The target is an RNA methyltransferase from Gemmata: MPGPRKTSAKATTDPQLVERVRVVLNGTRSVVEKKLFGGIAWLLNGNVCVGVWQRWLIARLGGDDVAALRDPNVRPFDITGKPMRGWVKVEPAGCATDDELRDWVQQCVAFVRTLPVK

The starting binder is a nanobody, numbered sequentially along its chain: QVQLQESGGGLVQAGGSLRLSCAVSGIAFSLVSMYWYRQAPGKQRELVAIIRISGITIYADSAKGRFTISRDNTKNTVYLQMDNLKPEDTAVYYCNAPGLNSPYWGQGTQVTVSS

Predicted starting complex, target first:
């Protein structure tokens, strides 16, 4: 098969992954959910922290992004056609269990809490 | 209360080995990724290694091939085996765990590699 194609009418954000992220972040103060680019983003203290886009968890890891890409379940986040420094996509297999998802979200929160509050 | 306690640092000759340990309490250890960072005097803290809850290990380029991260979930302990040490590895080494309220850090253990 040729490389992947965006099927804009069918490339919708996975609502089950969205709900799972909501559950993990339930009770976390200063978190705001926003729709962005056909997906969902969660902002912590005004900083985008974690998101869901199509089938992927979008993780903001800051400077740990380069090392994280050596994980076979982690891919560059390149929504603009170029990898965004500080951000990665996590394949569904990398957050298949709720424990794995919570661990990823905690990693994103840990990074974002180092940023100035907006 | 979450506590992370590093040990195993010290003075070692270049080419030598050290094994760092980090004992963790106050969290469900088997359910979080564990990190080793290091910070040399006058330099920014840098990532050394990650071990995920699945057991996947990830290394910074500076550590790859010489350092091994491992964990023992029955002892709530993460390890960093450091082999073929170089003077450039001299730093305070920190273990770290993420959390929804704040990241958790140990106090650090000094590693000094003399030539």
């Amino acid at each position: 098969m040729p490389g992947p194609r965006k099927t804009s009418a069918k490339a919708t954000t996975d609502p089950q992954l969205v709900e799972r992220v909501r559950v993990v972040l339930n009770g976390t103060r200063s978190v705001v959910e926003k729709k962005l680019f056909g997906g969902i983003a969660w902002l912590l203290n005004g900083n985008v922290c974690v998101g869901v886009w199509q089938r992927w968890l979008i993780a903001r890891l800051g400077g740990d992004d380069v090392a994280a890409l050596r994980d076979p379940n982690v891919r560059p986040f390149d929504i603009t056609g170029k990898p965004m420094r500080g951000w990665v996509k996590v394949e569904p297999a990398g957050c298949a269990t709720d424990d794995e998802l919570r661990d990823w979200v905690q990693q994103c929160v840990a990074f974002v809490r180092t940023l100035p509050v907006k | 209360q979450v506590q992370l306690q590093e040990s195993g640092g010290g003075l070692v000759q270049a080419g030598g080995s050290l094994r760092l340990s980090c004992a963790v309490s106050g969290i469900a250890f088997s359910l979080v990724s564990m990190y080793w960072y290091r910070q040399a005097p006058g330099k920014q803290r840098e990532l050394v290694a990650i071990i995920r809850i699945s057991g996947i290990t990830i290394y910074a380029d500076s550590a790859k091939g010489r350092f091994t991260i491992s964990r023992d979930n029955t002892k709530n302990t993460v390890y960093l085996q450091m082999d073929n040490l170089k003077p450039e590895d001299t730093a305070v080494y920190y273990c770290n765990a993420p959390g929804l309220n704040s990241p958790y850090w140990g106090q650090g253990t000094q590693v000094t590699v003399s030539s």

All structures and binding outcomes here are predicted from models of the two proteins together, not measured.

Problem. The binder's Leu31, in CDR1, rests against the target's Asp99. Is binding predicted to be tighter or looser after L31S?

Solution. Tighter, and L31S enters the running best. Ser31 keeps the contact and adds a hydrogen bond to Asp99. A small hydroxyl probably suits this acidic neighbour better than a hydrocarbon does.

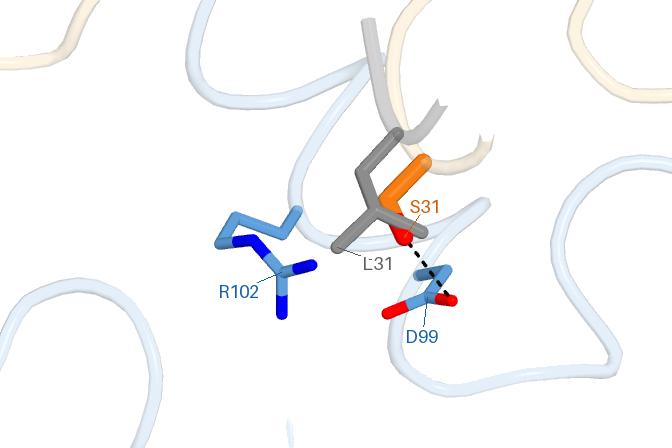
L31S beside target Asp99 and Arg102, with the old side chain gray, the new one orange and target residues blue. Each close-up shows one of several predicted models, with close polar atoms joined by dashes; the text goes by what most predictions agree on, which may be fewer bonds.

Problem. Binder Ser31 and Tyr35 hydrogen-bond to target Asp99 and Gln107 respectively, while Ile58 in CDR2 lies against target Ala67, Arg70 and Asp71. Do S31F, Y35H and I58H favour predicted binding or disfavour it?

Solution. They strongly disfavour it, and no reliable complex emerges. Losing two bonding hydroxyls may matter, but no single edit can be blamed.

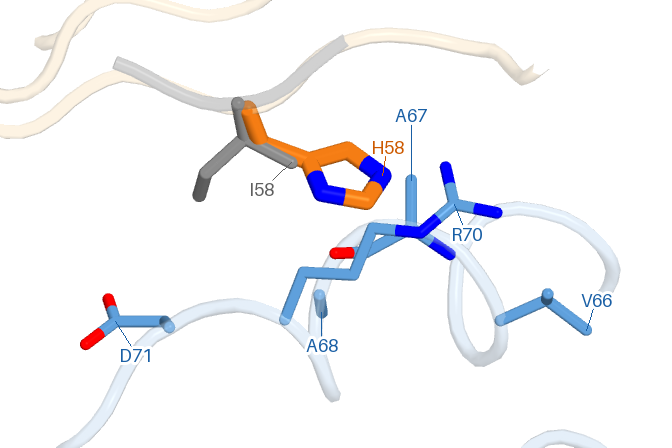
I58H overlaid on the earlier pose, near target Ala67, Arg70 and Asp71.

Problem. Binder Ile53 contacts target Asp99, Glu100 and Asp103. In CDR3, Gly99 grazes target Gln106, Val109 and Ala110, and the Asn101 backbone bonds to target Arg113. Do I53K, G99Q and N101R improve modelled binding?

Solution. No, they make it much worse, leaving the binder's placement uncertain. Lysine might seem suited to the acidic patch, but the set also adds bulk at 99 and a positive charge near Arg113, either of which could interfere.

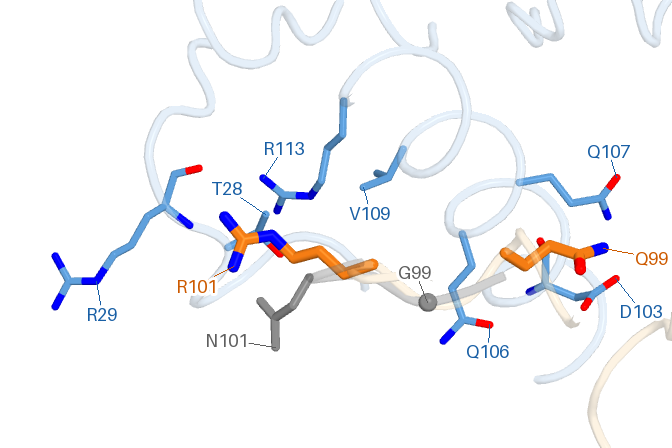
G99Q and N101R overlaid on the earlier pose, near target Gln106, Val109 and Arg113.

Problem. Binder Val32 brushes target Asp103 and Gln106. Leu100, in CDR3, leans on Gln106 and bonds through its backbone to target Arg113. Is the V32N, L100P variant predicted to bind more tightly than the running best?

Solution. Yes, it is, and both edits carry forward. The new residues touch the target only lightly and position 100 loses its bond, although the binder's Ser31 backbone gains one to target Arg102. Proline may steady the loop and asparagine may suit the polar surroundings, but the contacts do not settle it.

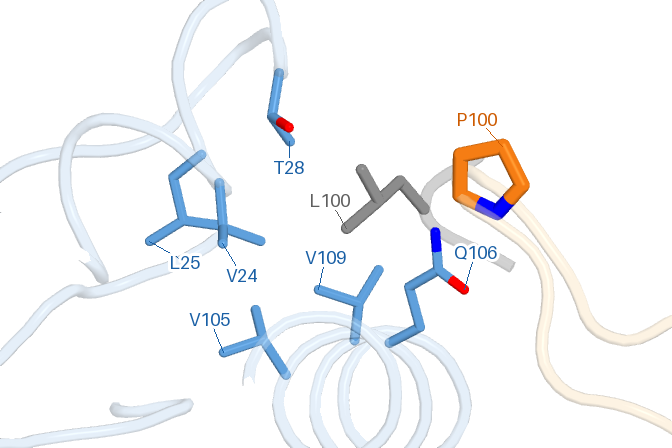
L100P near target Val105, Gln106 and Val109.

Problem. Binder Ser31 bonds to target Asp99 and Arg102. In CDR2, Ile56 sits on target Pro72 and the Tyr59 backbone bonds to target Arg70. Is predicted binding tighter or looser after S31Y, I56F and Y59R?

Solution. Far looser, with no trustworthy arrangement. This is the second set with an aromatic ring at 31 to fare badly, suggesting limited room, though crowding at 56 or repulsion from Arg70 could also contribute.

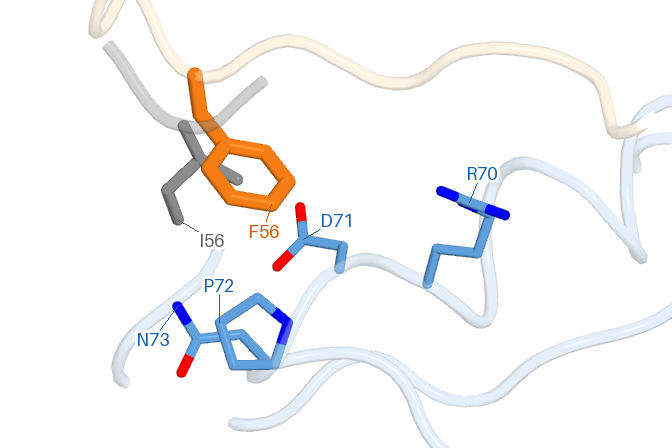
I56F near target Arg70, Asp71, Pro72 and Asn73.

Problem. In CDR3, binder Pro98 rests on target Gln106 and Gln107, and the Asn101 backbone bonds to target Arg113. Do P98V and N101D favour modelled binding or disfavour it?

Solution. Neither, it seems, so the running best stands. Val98 and Asp101 reproduce the old contacts, plausibly because each is close in size to the residue it replaces.

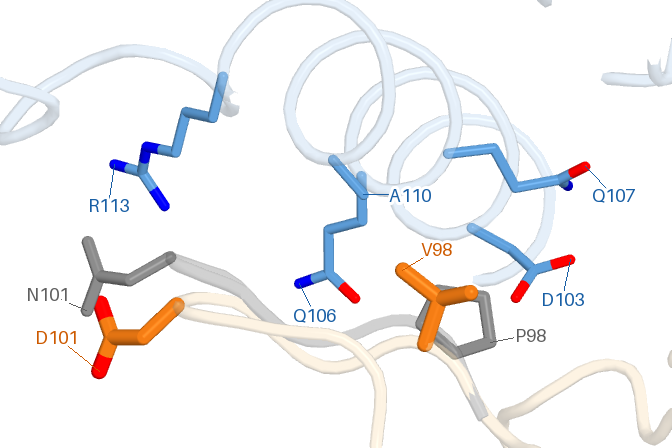
P98V and N101D near target Gln106, Gln107 and Arg113.

Problem. Binder Ser33, in CDR1, hydrogen-bonds to target Asp103 through both side chain and backbone, and Ile56 contacts target Pro72. Do S33Y and I56R improve predicted binding?

Solution. No, they make it far worse, and the model finds no convincing fit. Tyrosine probably cannot place its hydroxyl where serine does, although the charged residue at 56 may share the blame.

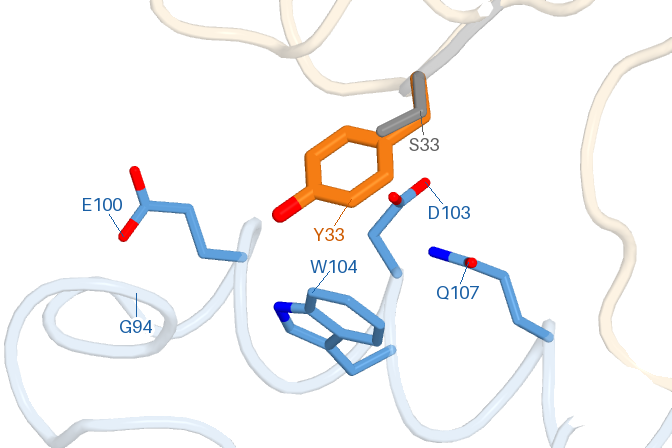
S33Y overlaid on the earlier pose, near target Asp103, Trp104 and Gln107.

Problem. Binder Ser33 holds target Asp103 with two bonds, while Pro100 skims target Gln106 and Val109. Is the S33N, P100G variant expected to bind more tightly than the running best?

Solution. No; it is expected to be much weaker, with no dependable binding position. Even a modest polar replacement may spoil the geometry at 33, or glycine may leave CDR3 too flexible.

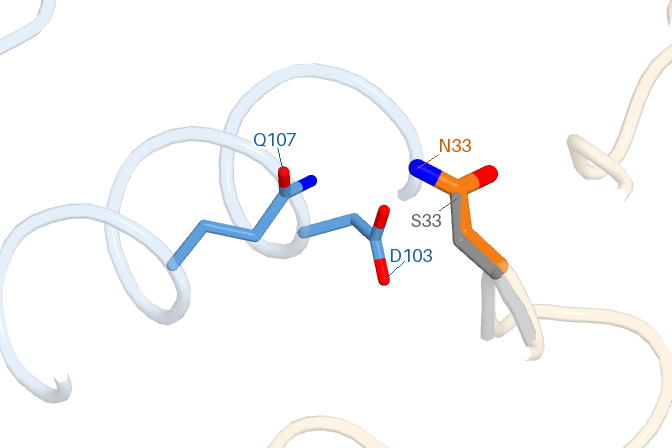
S33N overlaid on the earlier pose, beside target Asp103 and Gln107.

Problem. Binder Pro98 lies against target Gln106 and Gln107. Is predicted binding tighter or looser after P98V alone?

Solution. Much looser. Val98 now contacts target Gln106 and Ala110, and two backbone bonds disappear: binder Ser31 to target Arg102, and binder Tyr59 to target Arg70. The whole binder may have shifted. Since the same edit was neutral alongside N101D, its effect appears to depend on the rest of the loop.

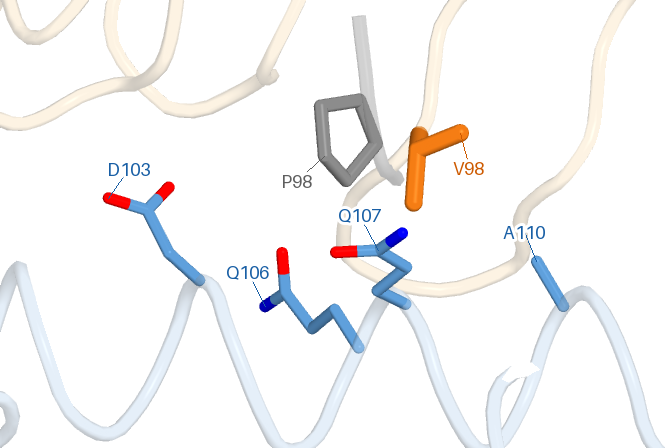
P98V near target Gln106, Gln107 and Ala110.

Problem. Two binder prolines in CDR3 meet a target helix, Pro98 at Gln106 and Gln107, and Pro103 at Ala110. Do P98R and P103L favour computed binding or disfavour it?

Solution. They disfavour it heavily. Both keep their contacts and Arg98 adds a salt bridge to target Asp64, but binder Asn101 loses its backbone bond to target Arg113. Replacing both prolines may cost more in loop shape than the salt bridge repays.

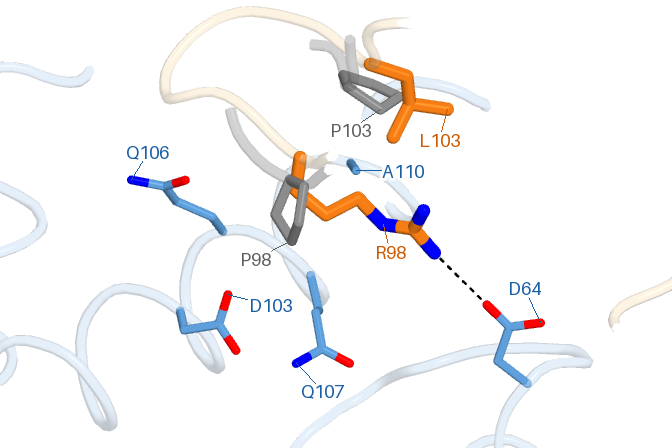
P98R and P103L near target Asp64, Gln106, Gln107 and Ala110.

Problem. Binder Asn32 lightly touches target Arg102, Asp103 and Gln106, and Ile58 sits against target Ala67, Arg70 and Asp71. Do N32Q and I58F improve predicted binding?

Solution. No, they make it worse. Gln32 remains peripheral, and Phe58 loses touch with Asp71. New hydrogen bonds form elsewhere, but binder Arg52 loses its salt bridge to Asp71 and binder Tyr37 its bond to target Asp64. The larger side chains may nudge these pairs apart.

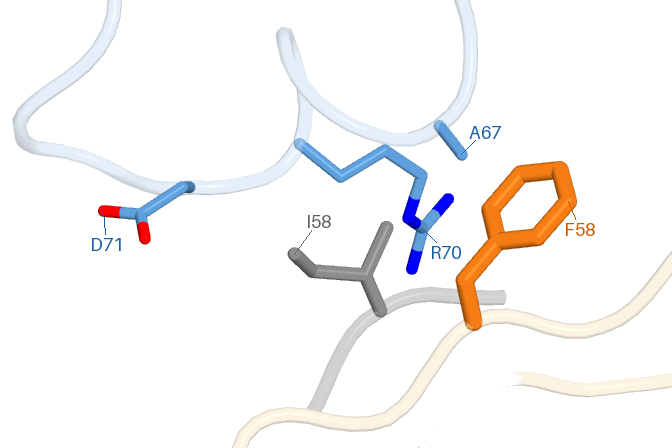
I58F beside target Ala67, Arg70 and Asp71.

Problem. Binder Ile58 contacts target Ala67, Arg70 and Asp71, and the Asn101 backbone bonds to target Arg113. Is the I58M, N101Y variant predicted to bind more tightly than the running best?

Solution. No; predicted binding is far weaker. Met58 trades Ala67 for target Ala68, and Tyr101 keeps the backbone bond. Such small contact changes do not explain so large a drop.

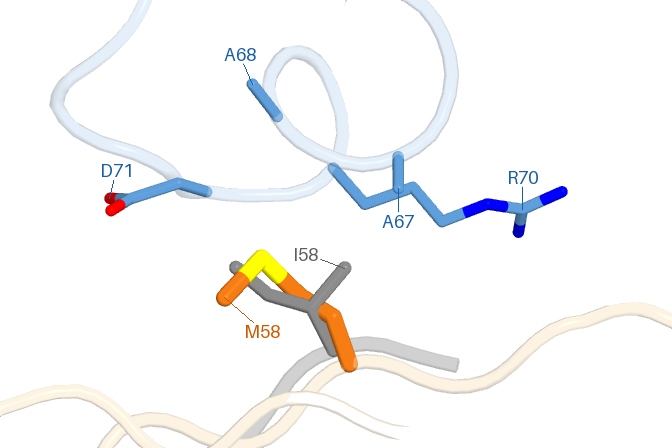
I58M beside target Ala67, Ala68, Arg70 and Asp71.

Problem. Binder Ser31 bonds to target Asp99 and Arg102, Tyr35 to target Gln107, and the Asn101 backbone to target Arg113. Is modelled binding tighter or looser after S31T, Y35D and N101Q?

Solution. Far looser, and the complex cannot be placed with confidence. Y35D is the most drastic change, putting a short acid near an already acidic surface, but its share is not isolated.

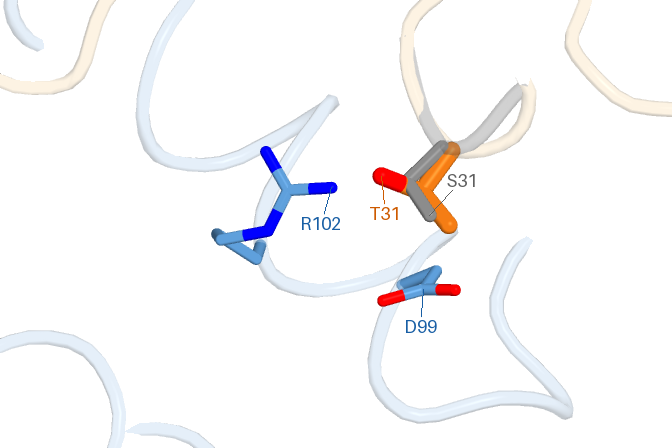
S31T overlaid on the earlier pose, beside target Asp99 and Arg102.

Problem. Binder Ala28, in CDR1, has no consistent target contact. Pro98 rests on target Gln106 and Gln107, and Pro100 grazes target Gln106 and Val109. Do A28T, P98V and P100F favour predicted binding or disfavour it?

Solution. They favour it, and all three join the running best. Binder Thr28 still has no steady contact, Val98 keeps Gln106, and the Phe100 backbone bonds to target Asp64. Binder Asn32 and the Ala97 backbone gain bonds to Gln106. Binder Asn101 gives up target Arg113 and takes over target Ala110 from Pro103. CDR3 seems to have resettled, which could explain why valine, harmful alone, is accepted here.

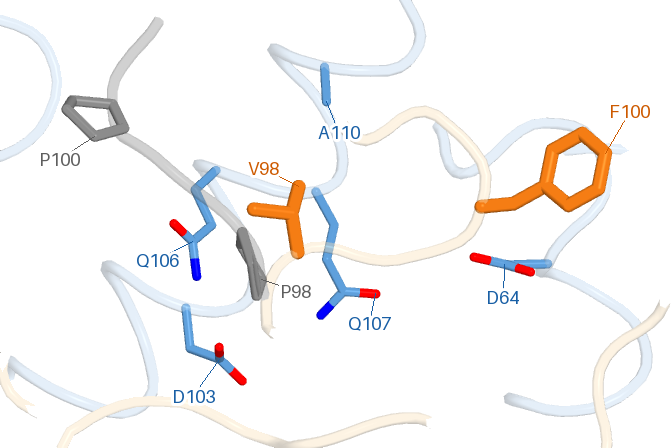
P98V and P100F near target Asp64, Gln106, Gln107 and Ala110.

Problem. Binder Ser31 bonds to target Asp99, Val98 contacts target Gln106, and Asn101 lies against target Ala110, Phe111 and Thr114. Do S31P, V98P and N101D improve computed binding?

Solution. No, they make it much worse. Pro31 gains a backbone bond to target Arg102 but cannot hydrogen-bond to Asp99. Pro98 regains target Gln107, while Asp101 only brushes target Arg113. The binder's Ala97 and Phe100 lose their backbone bonds, suggesting that the new CDR3 arrangement has come undone.

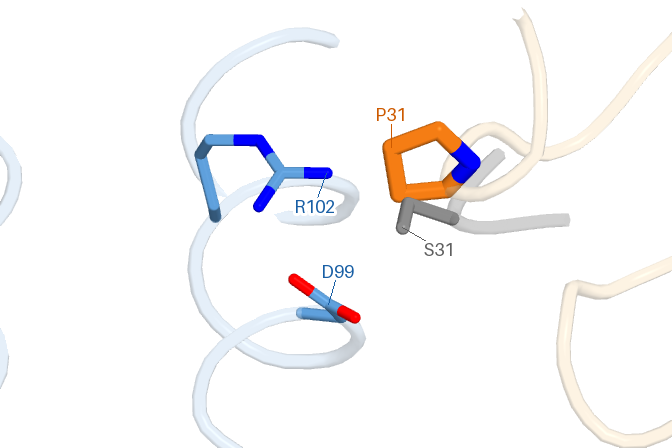
S31P beside target Asp99 and Arg102.

Problem. Binder Ile56, in CDR2, rests on Pro72 in a target loop. Is the I56G variant expected to bind more tightly than the running best?

Solution. No; it is expected to be far weaker. Gly56 makes no lasting contact. Binder Lys64 comes close to the like-charged target Arg70, and binder Asn32, Ala97 and Phe100 lose their bonds to the target. The nonpolar contact with Pro72 probably helps orient the entire binder.

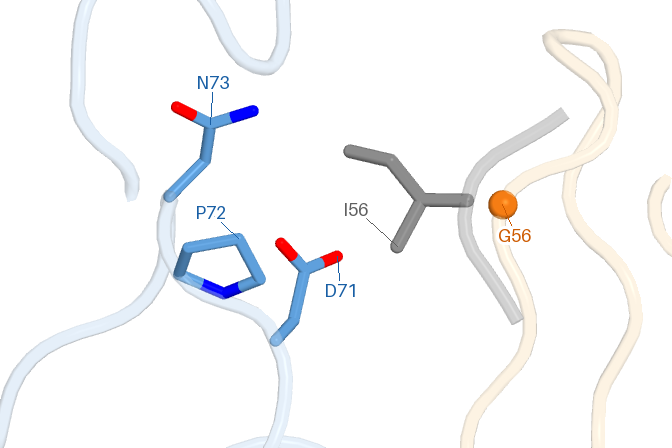
I56G near target Asp71, Pro72 and Asn73.

Problem. Binder Phe100, in CDR3, bonds through its backbone to target Asp64. Is predicted binding tighter or looser after F100L?

Solution. Much looser. Leu100 settles on target Val105, Gln106 and Val109 and bonds through its backbone to target Arg113, much as it did in the starting binder. Binder Asn32 and Ala97 lose their bonds to Gln106, and Asn101 leaves target Ala110. Phenylalanine probably helps by favouring a different loop shape, since leucine fares worse despite its direct packing.

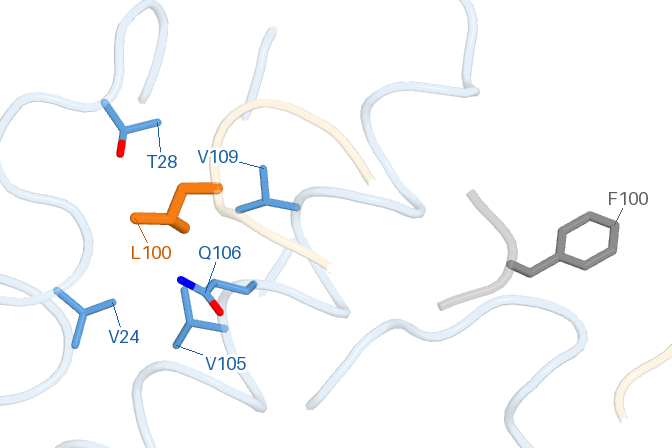
F100L near target Val105, Gln106 and Val109, with the old binder overlaid on the new pose.

The best design overall comes from the A28T, P98V, P100F step. It differs from the start by A28T, L31S, V32N, P98V and L100F, and is predicted to bind far better, with a confidently modelled interface: QVQLQESGGGLVQAGGSLRLSCAVSGITFSSNSMYWYRQAPGKQRELVAIIRISGITIYADSAKGRFTISRDNTKNTVYLQMDNLKPEDTAVYYCNAVGFNSPYWGQGTQVTVSS

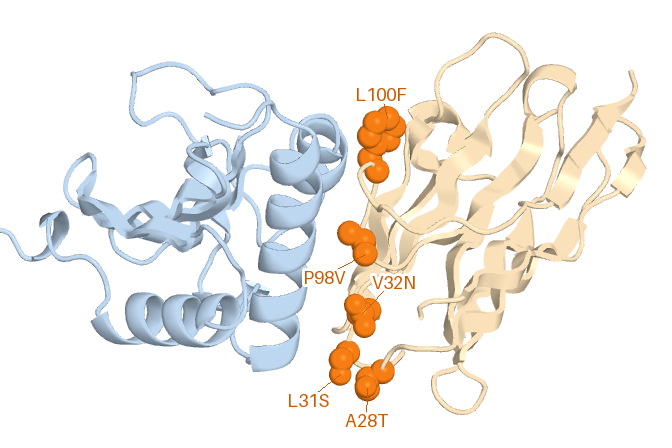
The final complex, with the target pale blue, the binder pale orange and side chains that differ from the start as orange spheres.

Along the target helix running from Asp99 to Thr114, the predictions favour small polar side chains in the binder's CDR1: Ser31 for Asp99, Ser33 for Asp103 and Asn32 for Gln106. Binder Tyr35 bonds to target Gln107, and Ile53 covers the acidic start of that helix.

Around target Asp71, they favour keeping the binder's Arg52 salt bridge and compact nonpolar side chains at 56 and 58. Binder Tyr37 bonds to target Asp64, while Asp61 and the Tyr59 backbone hold target Arg70. Arg52, Tyr37 and Asp61 were never edited, so their value is inferred from contacts.

In CDR3, the predictions favour Val98 together with Phe100, with Asn101 resting on target Ala110, Phe111 and Thr114. Single edits argue against glycine at 56, leucine at 100 in this loop, and valine at 98 with Pro100 and Asn101 still in place. Combined edits argue more tentatively against bulk at 31 and 33, replacing Tyr35 or Ile58, and adding positive charges merely because the target is acidic.